The starting design is a 122-residue nanobody set against a bacterial DUF2007 domain-containing protein. All the structures and binding effects described here come from computation, and none has been measured at the bench.

Target sequence: MKNHTLVLCESKIIISGLSLLLKENGFTPIVKSGTIPGYDLTLDMDELYVDNEDLESSKKYVEVYKQQIEKKD

Starting nanobody: QVQLQESGGGLVQPGGSLRLSCSASGSSVSDYVMGWYRQALGKQRELVANILTTGSTKYIDSVKGRFTISRDNAKNMVYLQMNSLKPEDTAVYFCNARDTSNPYARDDKVYWGQGTQVTVSS

Co-folded model of the target and the binder:
Amino acid sequence: MKNHTLVLCESKIIISGLSLLLKENGFTPIVKSGTIPGYDLTLDMDELYVDNEDLESSKKYVEVYKQQIEKKD
Amino acid sequence: QVQLQESGGGLVQPGGSLRLSCSASGSSVSDYVMGWYRQALGKQRELVANILTTGSTKYIDSVKGRFTISRDNAKNMVYLQMNSLKPEDTAVYFCNARDTSNPYARDDKVYWGQGTQVTVSS
């Protein structure tokens, strides 16, 4: 029924980096650009989705990547 | 279809704390990207924090380290713990549920609560 899961919402640069990392490791992430429906509040934010069948196997890459971006104060 | 009801707002002095609650009915909060938005008088509604179906969280820079979003799936509740409150945090706070299951959809389905007022004043 549901085929994809949103796993990260961040800037275009951050999402591009994660998308490349996932592709290099054999995944096919989908990047959705734009605003949250009904609002123009996050114009610089992208959303990265993974296939549900890849959710568990991609999880460690997403978590490590997120930790790296959060180390900056 | 989900119905959302916020509670926990009020008047608080700068430096104080409040905990907002969002009670959901009709569907499980675990099926949605849940979020808190706020709207100050005369301003656009802005994202404050969200929690993805995976449990991953995102905060705007102005609230990082002070606010914490959390979810209790068993009680079908979402919370916003607000610490070190500042006058600029004064706004109506809205709970939001967004169905993100289809990345190809032009419009995600979204649901809003009625809002709860938070006022930070000395």

Residues are numbered sequentially along each chain, not by an antibody scheme. In the binder's CDR2, Leu52 lies across a target strand at Leu6, Val7 and Leu8, Ser56 hydrogen-bonds to target Lys66, and Lys58 forms a salt bridge with target Glu10. In CDR3, Arg98 and Asp108 pair with target Glu47 and Lys32, while Pro103 rests against target His4, Ile30 and Tyr49. The binder's framework residue Tyr37 meets a target loop at Ile36.

Each mutant is made from the best design so far, the incumbent, and compared with it.

## Mutant 1: L52W

Binder Leu52, which covers target Leu6, Val7 and Leu8, becomes a bulky tryptophan. If tested, L52W should come out about level with the incumbent.

The pose shifts, and the indole meets target Leu6, Cys9 and Met45 while hydrogen-bonding to Glu47. Binder Leu47 and Thr54 gain contacts, but the links to target Glu10 and Lys66 disappear. Gains and losses probably cancel, and leucine stays.

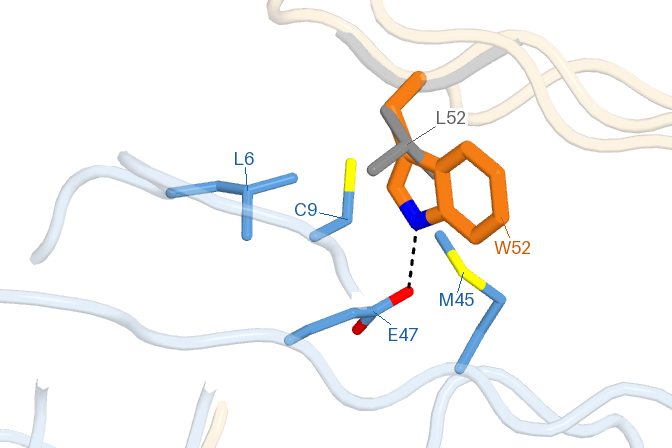
L52W by target Leu6, Cys9, Met45 and Glu47, with the old binder laid onto the new pose, the old side chain gray, the new one orange and target residues blue. In every panel, a dashed line is a polar contact in that particular model; the text goes by what most predictions agree on, which may be fewer bonds.

## Mutant 2: K58M

Binder Lys58 touches target Met45 and pairs with Glu10. Methionine is similarly long but uncharged. Built from the incumbent, the K58M variant is predicted to be the stronger binder.

Met58 keeps only the Met45 contact, and binder Arg98 loses touch with target Ile36. An exposed salt bridge can be worth little, and a neutral chain may sit more comfortably beside the target's methionine. K58M is carried forward.

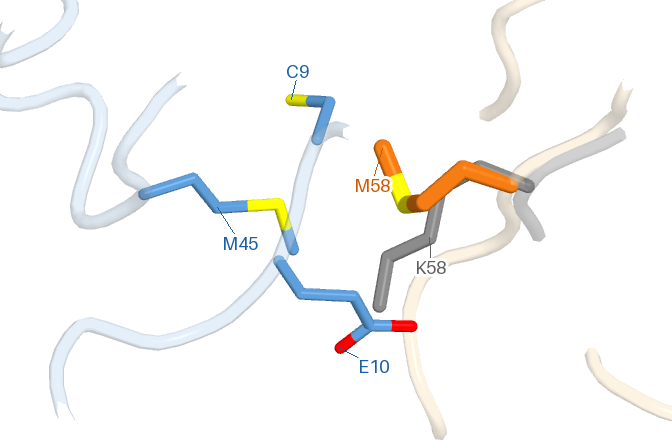
K58M beside target Cys9, Glu10 and Met45.

## Mutant 3: L52V

Binder Leu52, lying along target Leu6 to Leu8, is shortened to valine. As a variant of the incumbent, L52V is expected to bind more weakly.

Valine still touches target Leu6 and Val7 but misses Leu8, and binder Ser56 loses its hydrogen bond to target Lys66. The shorter chain likely leaves part of this greasy patch uncovered.

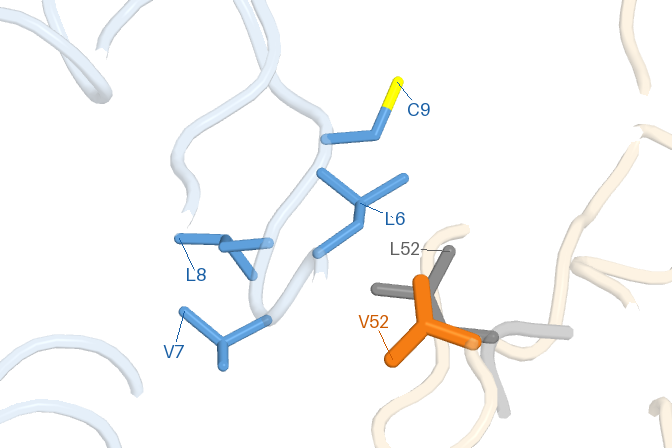
L52V against target Leu6, Val7, Leu8 and Cys9.

## Mutant 4: M58Y

Binder Met58, in contact with target Met45, becomes tyrosine. Predicted affinity after M58Y stands far above that of the incumbent.

The ring spans target Cys9, Glu10 and Met45. Binder Tyr104 also reaches target His4, though Ser56 gives up its bond to target Lys66. A broad, rigid ring probably covers this surface better than a flexible chain, and aromatics pair well with sulfur-containing residues. This mutant becomes the incumbent.

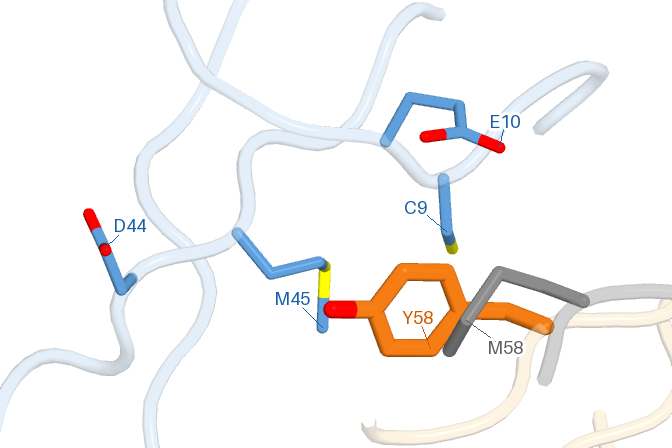
M58Y among target Cys9, Glu10, Asp44 and Met45.

## Mutant 5: S56N

Binder Ser56 now only grazes target Val7, Leu8 and Lys66. Asparagine offers a longer polar side chain. In a test, S56N should finish roughly even with the incumbent.

Asn56 hydrogen-bonds to target Lys66 and to the backbone of Val7. These bonds may only repay the cost of displacing water, and the mutation is not kept.

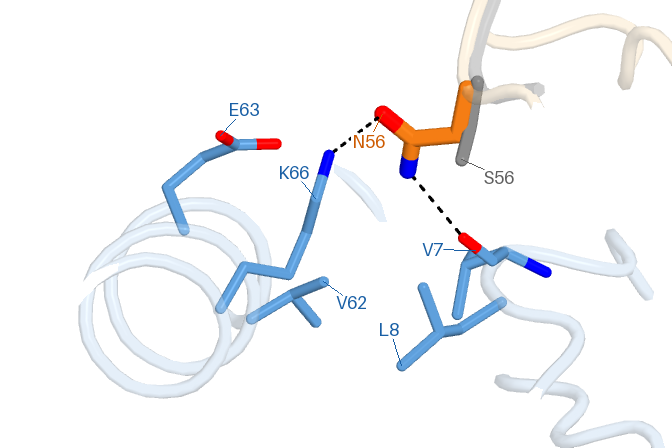
S56N near target Val7, Leu8, Val62, Glu63 and Lys66.

## Mutant 6: V110Q

In CDR3, binder Val110 sits against target Pro37 and is replaced by glutamine. The resulting variant is modelled as much the weaker binder.

Gln110 hardly reaches the proline, and binder Tyr104 leaves target His4, although Ser56 regains its bond to target Lys66. Losing a snug nonpolar contact plausibly hurts in this background.

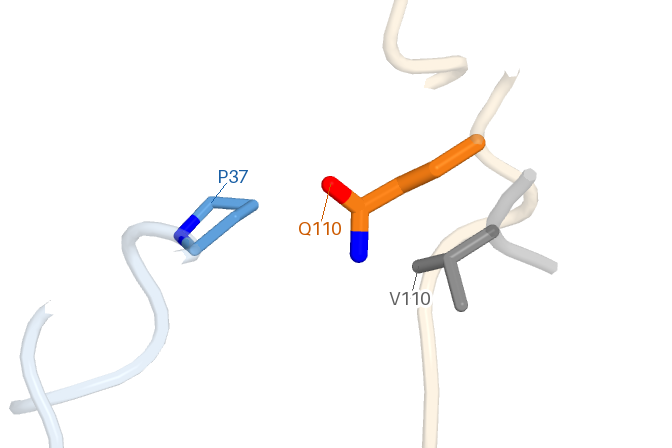
V110Q next to target Pro37.

## Mutant 7: S56G

Glycine removes the side chain of binder Ser56, which brushes target Val7, Leu8 and Lys66. S56G is predicted to bind about as well as the incumbent it comes from.

Gly56 makes no lasting contact with the target. With serine, asparagine and glycine all comparable, this position seems to contribute little here, and serine stays.

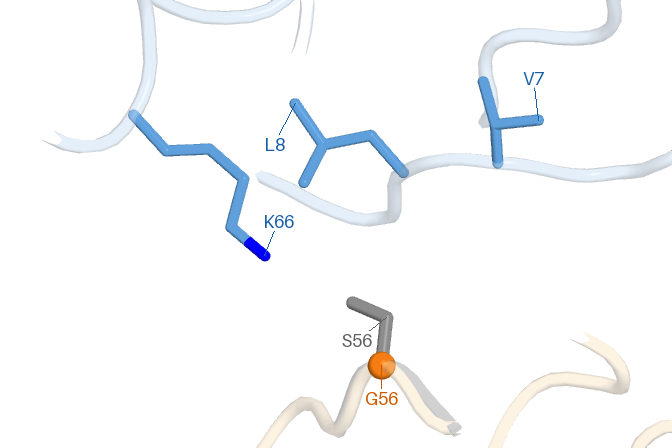
S56G near target Val7, Leu8 and Lys66.

## Mutant 8: L52E

Binder Leu52, whose reach in the incumbent runs from target Leu6 to Cys9, becomes glutamate. Computed affinity after L52E falls far below the incumbent's.

The mutant finds no reliable binding position, so its contacts cannot be read. Burying a carboxylate on a nonpolar patch, near target Glu47, is likely to be costly.

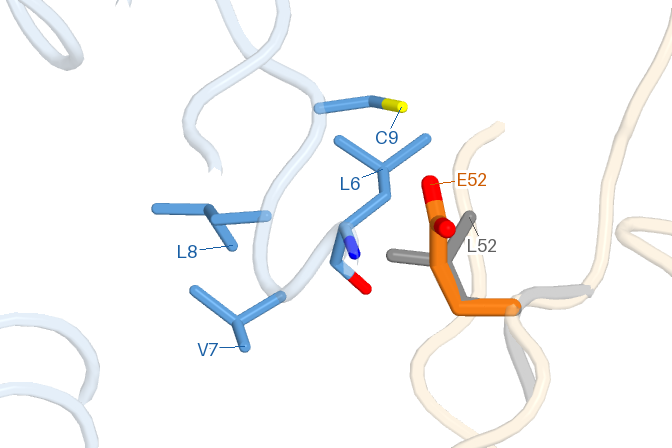
L52E laid onto the earlier design's pose, with target Leu6, Val7, Leu8 and Cys9.

## Mutant 9: N50R

Binder Asn50 in CDR2, which just skims target Cys9, becomes a long, positive arginine. If N50R is tested, it should trail the incumbent by a wide margin.

Arg50 forms a salt bridge with target Glu47, and a few contacts appear elsewhere. However, binder Tyr58 loses target Cys9 and Glu10, and binder Tyr37 trades target Pro37 for Tyr39. Making room for arginine apparently disturbs packing worth more than the new charge pair.

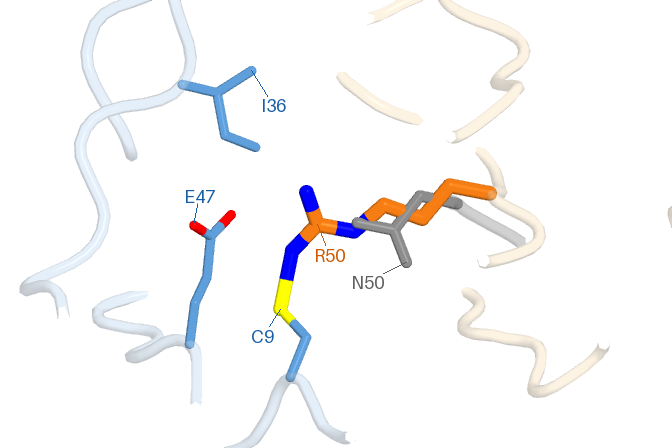
N50R with target Cys9, Ile36 and Glu47.

## Mutant 10: L52Y, R98K, T100V and D108Y

These mutations arrive together. Binder Leu52 covers target Leu6 to Cys9, Arg98 meets target Pro37 and Glu47, Thr100 touches target Leu6, and Asp108 grazes target Tyr49. The combined variant is predicted to be far weaker than the incumbent.

No dependable pose emerges. Disturbing both loops at once may be too much, but no single mutation can be blamed.

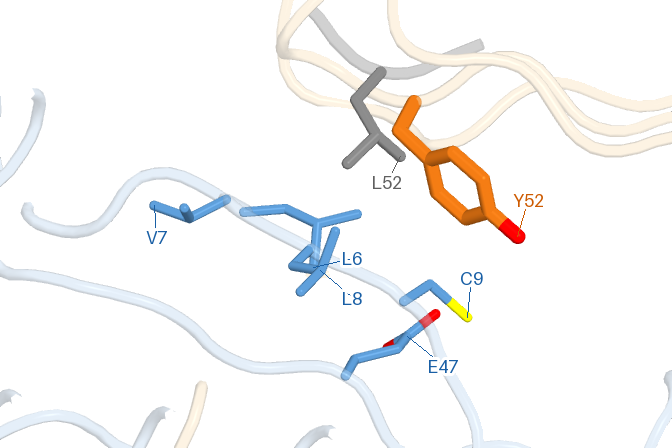
L52Y with target Leu6, Val7, Leu8, Cys9 and Glu47.

## Mutant 11: Y58L

Binder Tyr58, spread over target Cys9, Glu10 and Met45, becomes leucine. As a variant of the incumbent, Y58L is a much weaker binder in the prediction.

Leu58 reaches only Met45. Farther off, binder Tyr37 loses target Pro37, Asp99 its salt bridge to target Lys2, and Ser101 its backbone bond to target Asn3. Binder Asp108 pairs with target Lys32 but comes close to the like-charged Glu47. Hydrophobicity alone seems insufficient at position 58, where the ring may steady the whole interface.

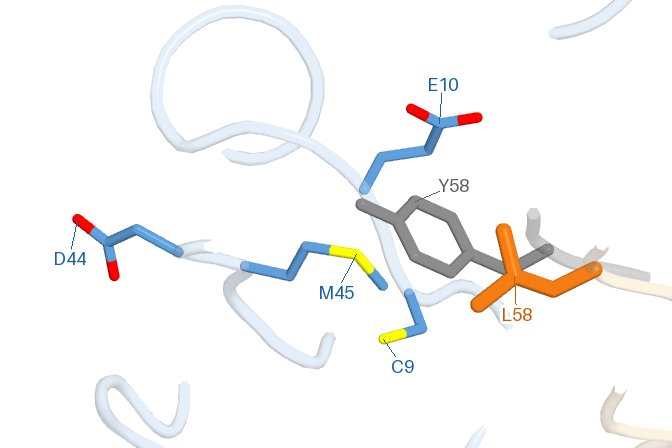
Y58L among target Cys9, Glu10, Asp44 and Met45.

## Mutant 12: S56N, R106S, D108E and V110Q

Binder Ser56 lightly touches target Val7, Leu8 and Lys66, and Arg106 has no consistent partner. Binder Asp108 skims target Tyr49, and Val110 rests on target Pro37. With all of them mutated, predicted affinity stands above that of the incumbent.

Asn56 bonds to the target's Val7 backbone and to Lys66, and also leans on that lysine. Ser106 stays clear of the target, Glu108 only brushes Tyr49, and Gln110 now holds the Pro37 contact.

Alone, S56N was neutral and V110Q very unfavorable in the predictions, so context evidently matters. The contacts do not reveal which change is responsible. The whole set is carried forward.

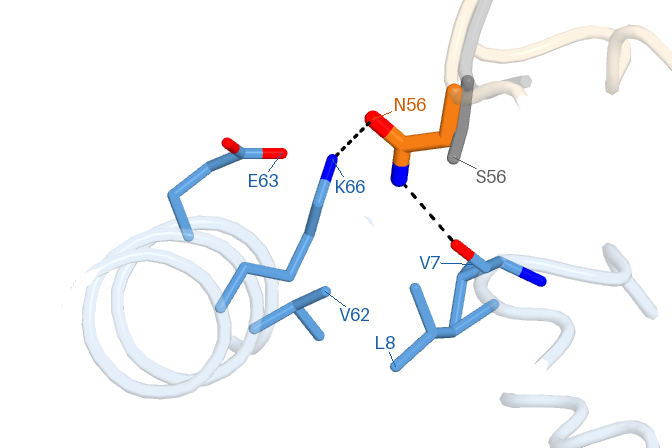
S56N near target Val7, Leu8, Val62, Glu63 and Lys66.

## Mutant 13: E108Q

Binder Glu108, in faint contact with target Tyr49, becomes its neutral counterpart, glutamine. Put to the test, E108Q should come out behind the incumbent.

Gln108 gains a hydrogen bond to Tyr49, so the contacts do not explain the drop. The negative charge may help at longer range, perhaps through target Lys32, which pairs with Asp108 in some earlier designs.

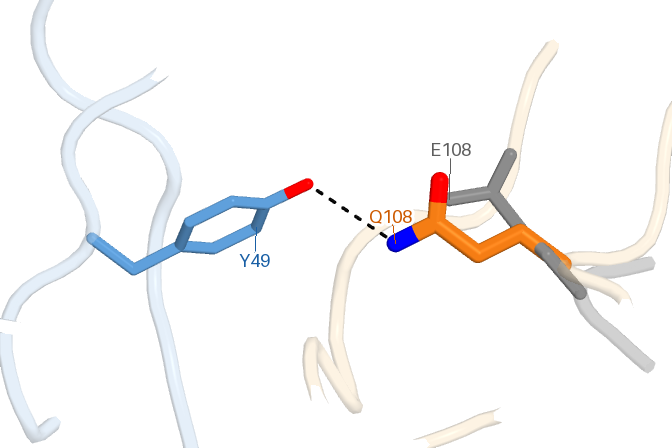
E108Q next to target Tyr49.

## Mutant 14: Y58M

Binder Tyr58, lying on target Cys9, Glu10 and Met45, returns to methionine. Built on the current incumbent, this variant is expected to bind far more weakly.

Met58 touches Cys9 and Met45 but misses Glu10. Binder Tyr37, Gln44 and Leu52 also lose target Pro37, Leu41 and Cys9, respectively. Again the ring appears to support packing beyond its own neighborhood.

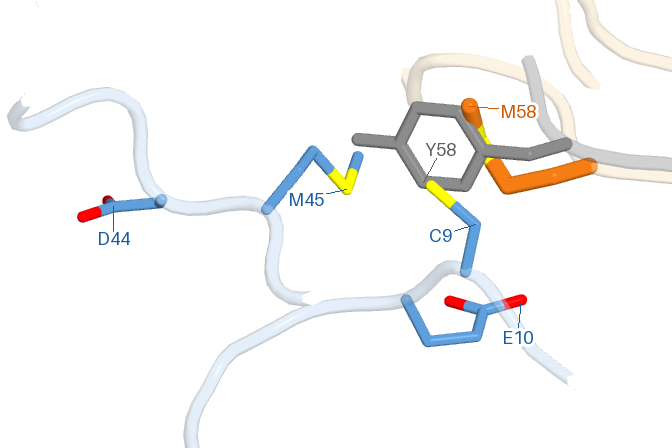
Y58M among target Cys9, Glu10, Asp44 and Met45.

## Mutant 15: L52Y, D99E, S101V and P103I

Binder Leu52 covers target Leu6 to Cys9, and Asp99 grazes target Lys2. Binder Ser101 touches that lysine and forms backbone hydrogen bonds with target Asn3 and His4. Binder Pro103 nestles against target His4, Ile30 and Tyr49, with its backbone bonded to Lys32. The mutant replacing all of these is predicted to be a far poorer binder than the incumbent.

It settles into no trustworthy pose. Branched residues at 101 and 103 could distort CDR3, and L52Y also appears in the similarly unsettled mutant 10, but neither suspect is isolated.

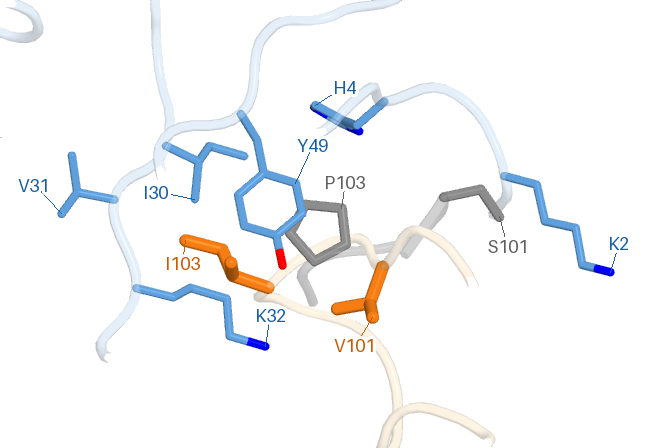
P103I and S101V laid onto the earlier design's pose, with target Lys2, His4, Ile30, Val31, Lys32 and Tyr49.

## Mutant 16: D99G

Binder Asp99, only just in touch with target Lys2, becomes glycine. Modelled affinity after D99G lies far below that of the incumbent.

Gly99 has no stable target contact, but so small a loss hardly explains the result. Glycine may loosen CDR3, or the acid's attraction to Lys2 may matter more than it appears to.

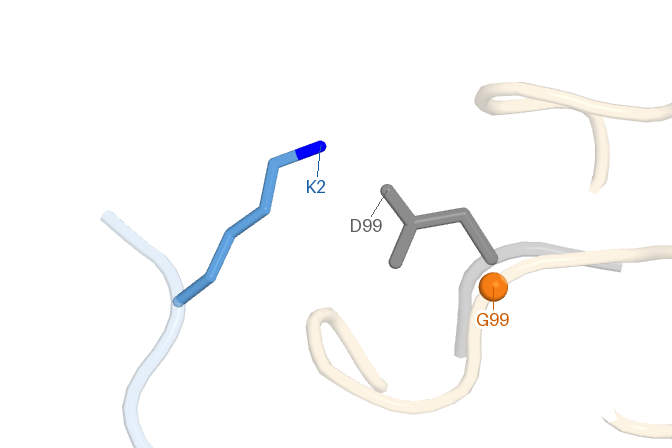
D99G near target Lys2.

## What this target wants

The best design overall is mutant 12, which differs from the start by S56N, K58Y, R106S, D108E and V110Q. Its interface is modelled with confidence, and it is predicted to bind far better than the starting nanobody.

Final sequence: QVQLQESGGGLVQPGGSLRLSCSASGSSVSDYVMGWYRQALGKQRELVANILTTGNTYYIDSVKGRFTISRDNAKNMVYLQMNSLKPEDTAVYFCNARDTSNPYASDEKQYWGQGTQVTVSS

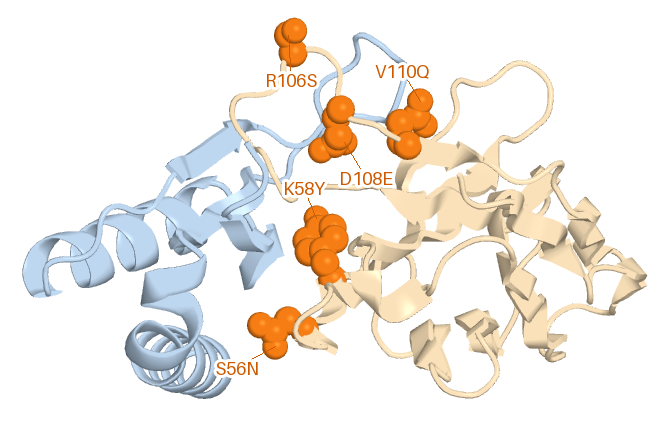
The final complex, with the target pale blue, the binder pale orange and the side chains that differ from the start as orange spheres.

The predictions most clearly favor tyrosine at binder position 58, spanning target Cys9, Glu10 and Met45, over methionine, leucine or lysine. Position 52 suits a hydrophobic side chain long enough to cover the neighboring strand: leucine serves, tryptophan is tolerated with a shifted pose, and valine or glutamate is disfavored. Position 56 accepts serine, asparagine or glycine.

In CDR3, the predictions favor keeping Asp99 and an acid at 108. Position 110 appears to need contact with target Pro37, which glutamine supplies well only alongside the other mutations of mutant 12. Binder Arg98, Ser101 and Pro103 hold a salt bridge, backbone bonds and close packing, so they are sensible to retain, though none was tested alone.

The predictions argue against arginine at 50, glycine at 99, and replacing Leu52 together with central CDR3 contacts. Above all, they favor well-fitted packing over an added hydrogen bond or salt bridge for its own sake.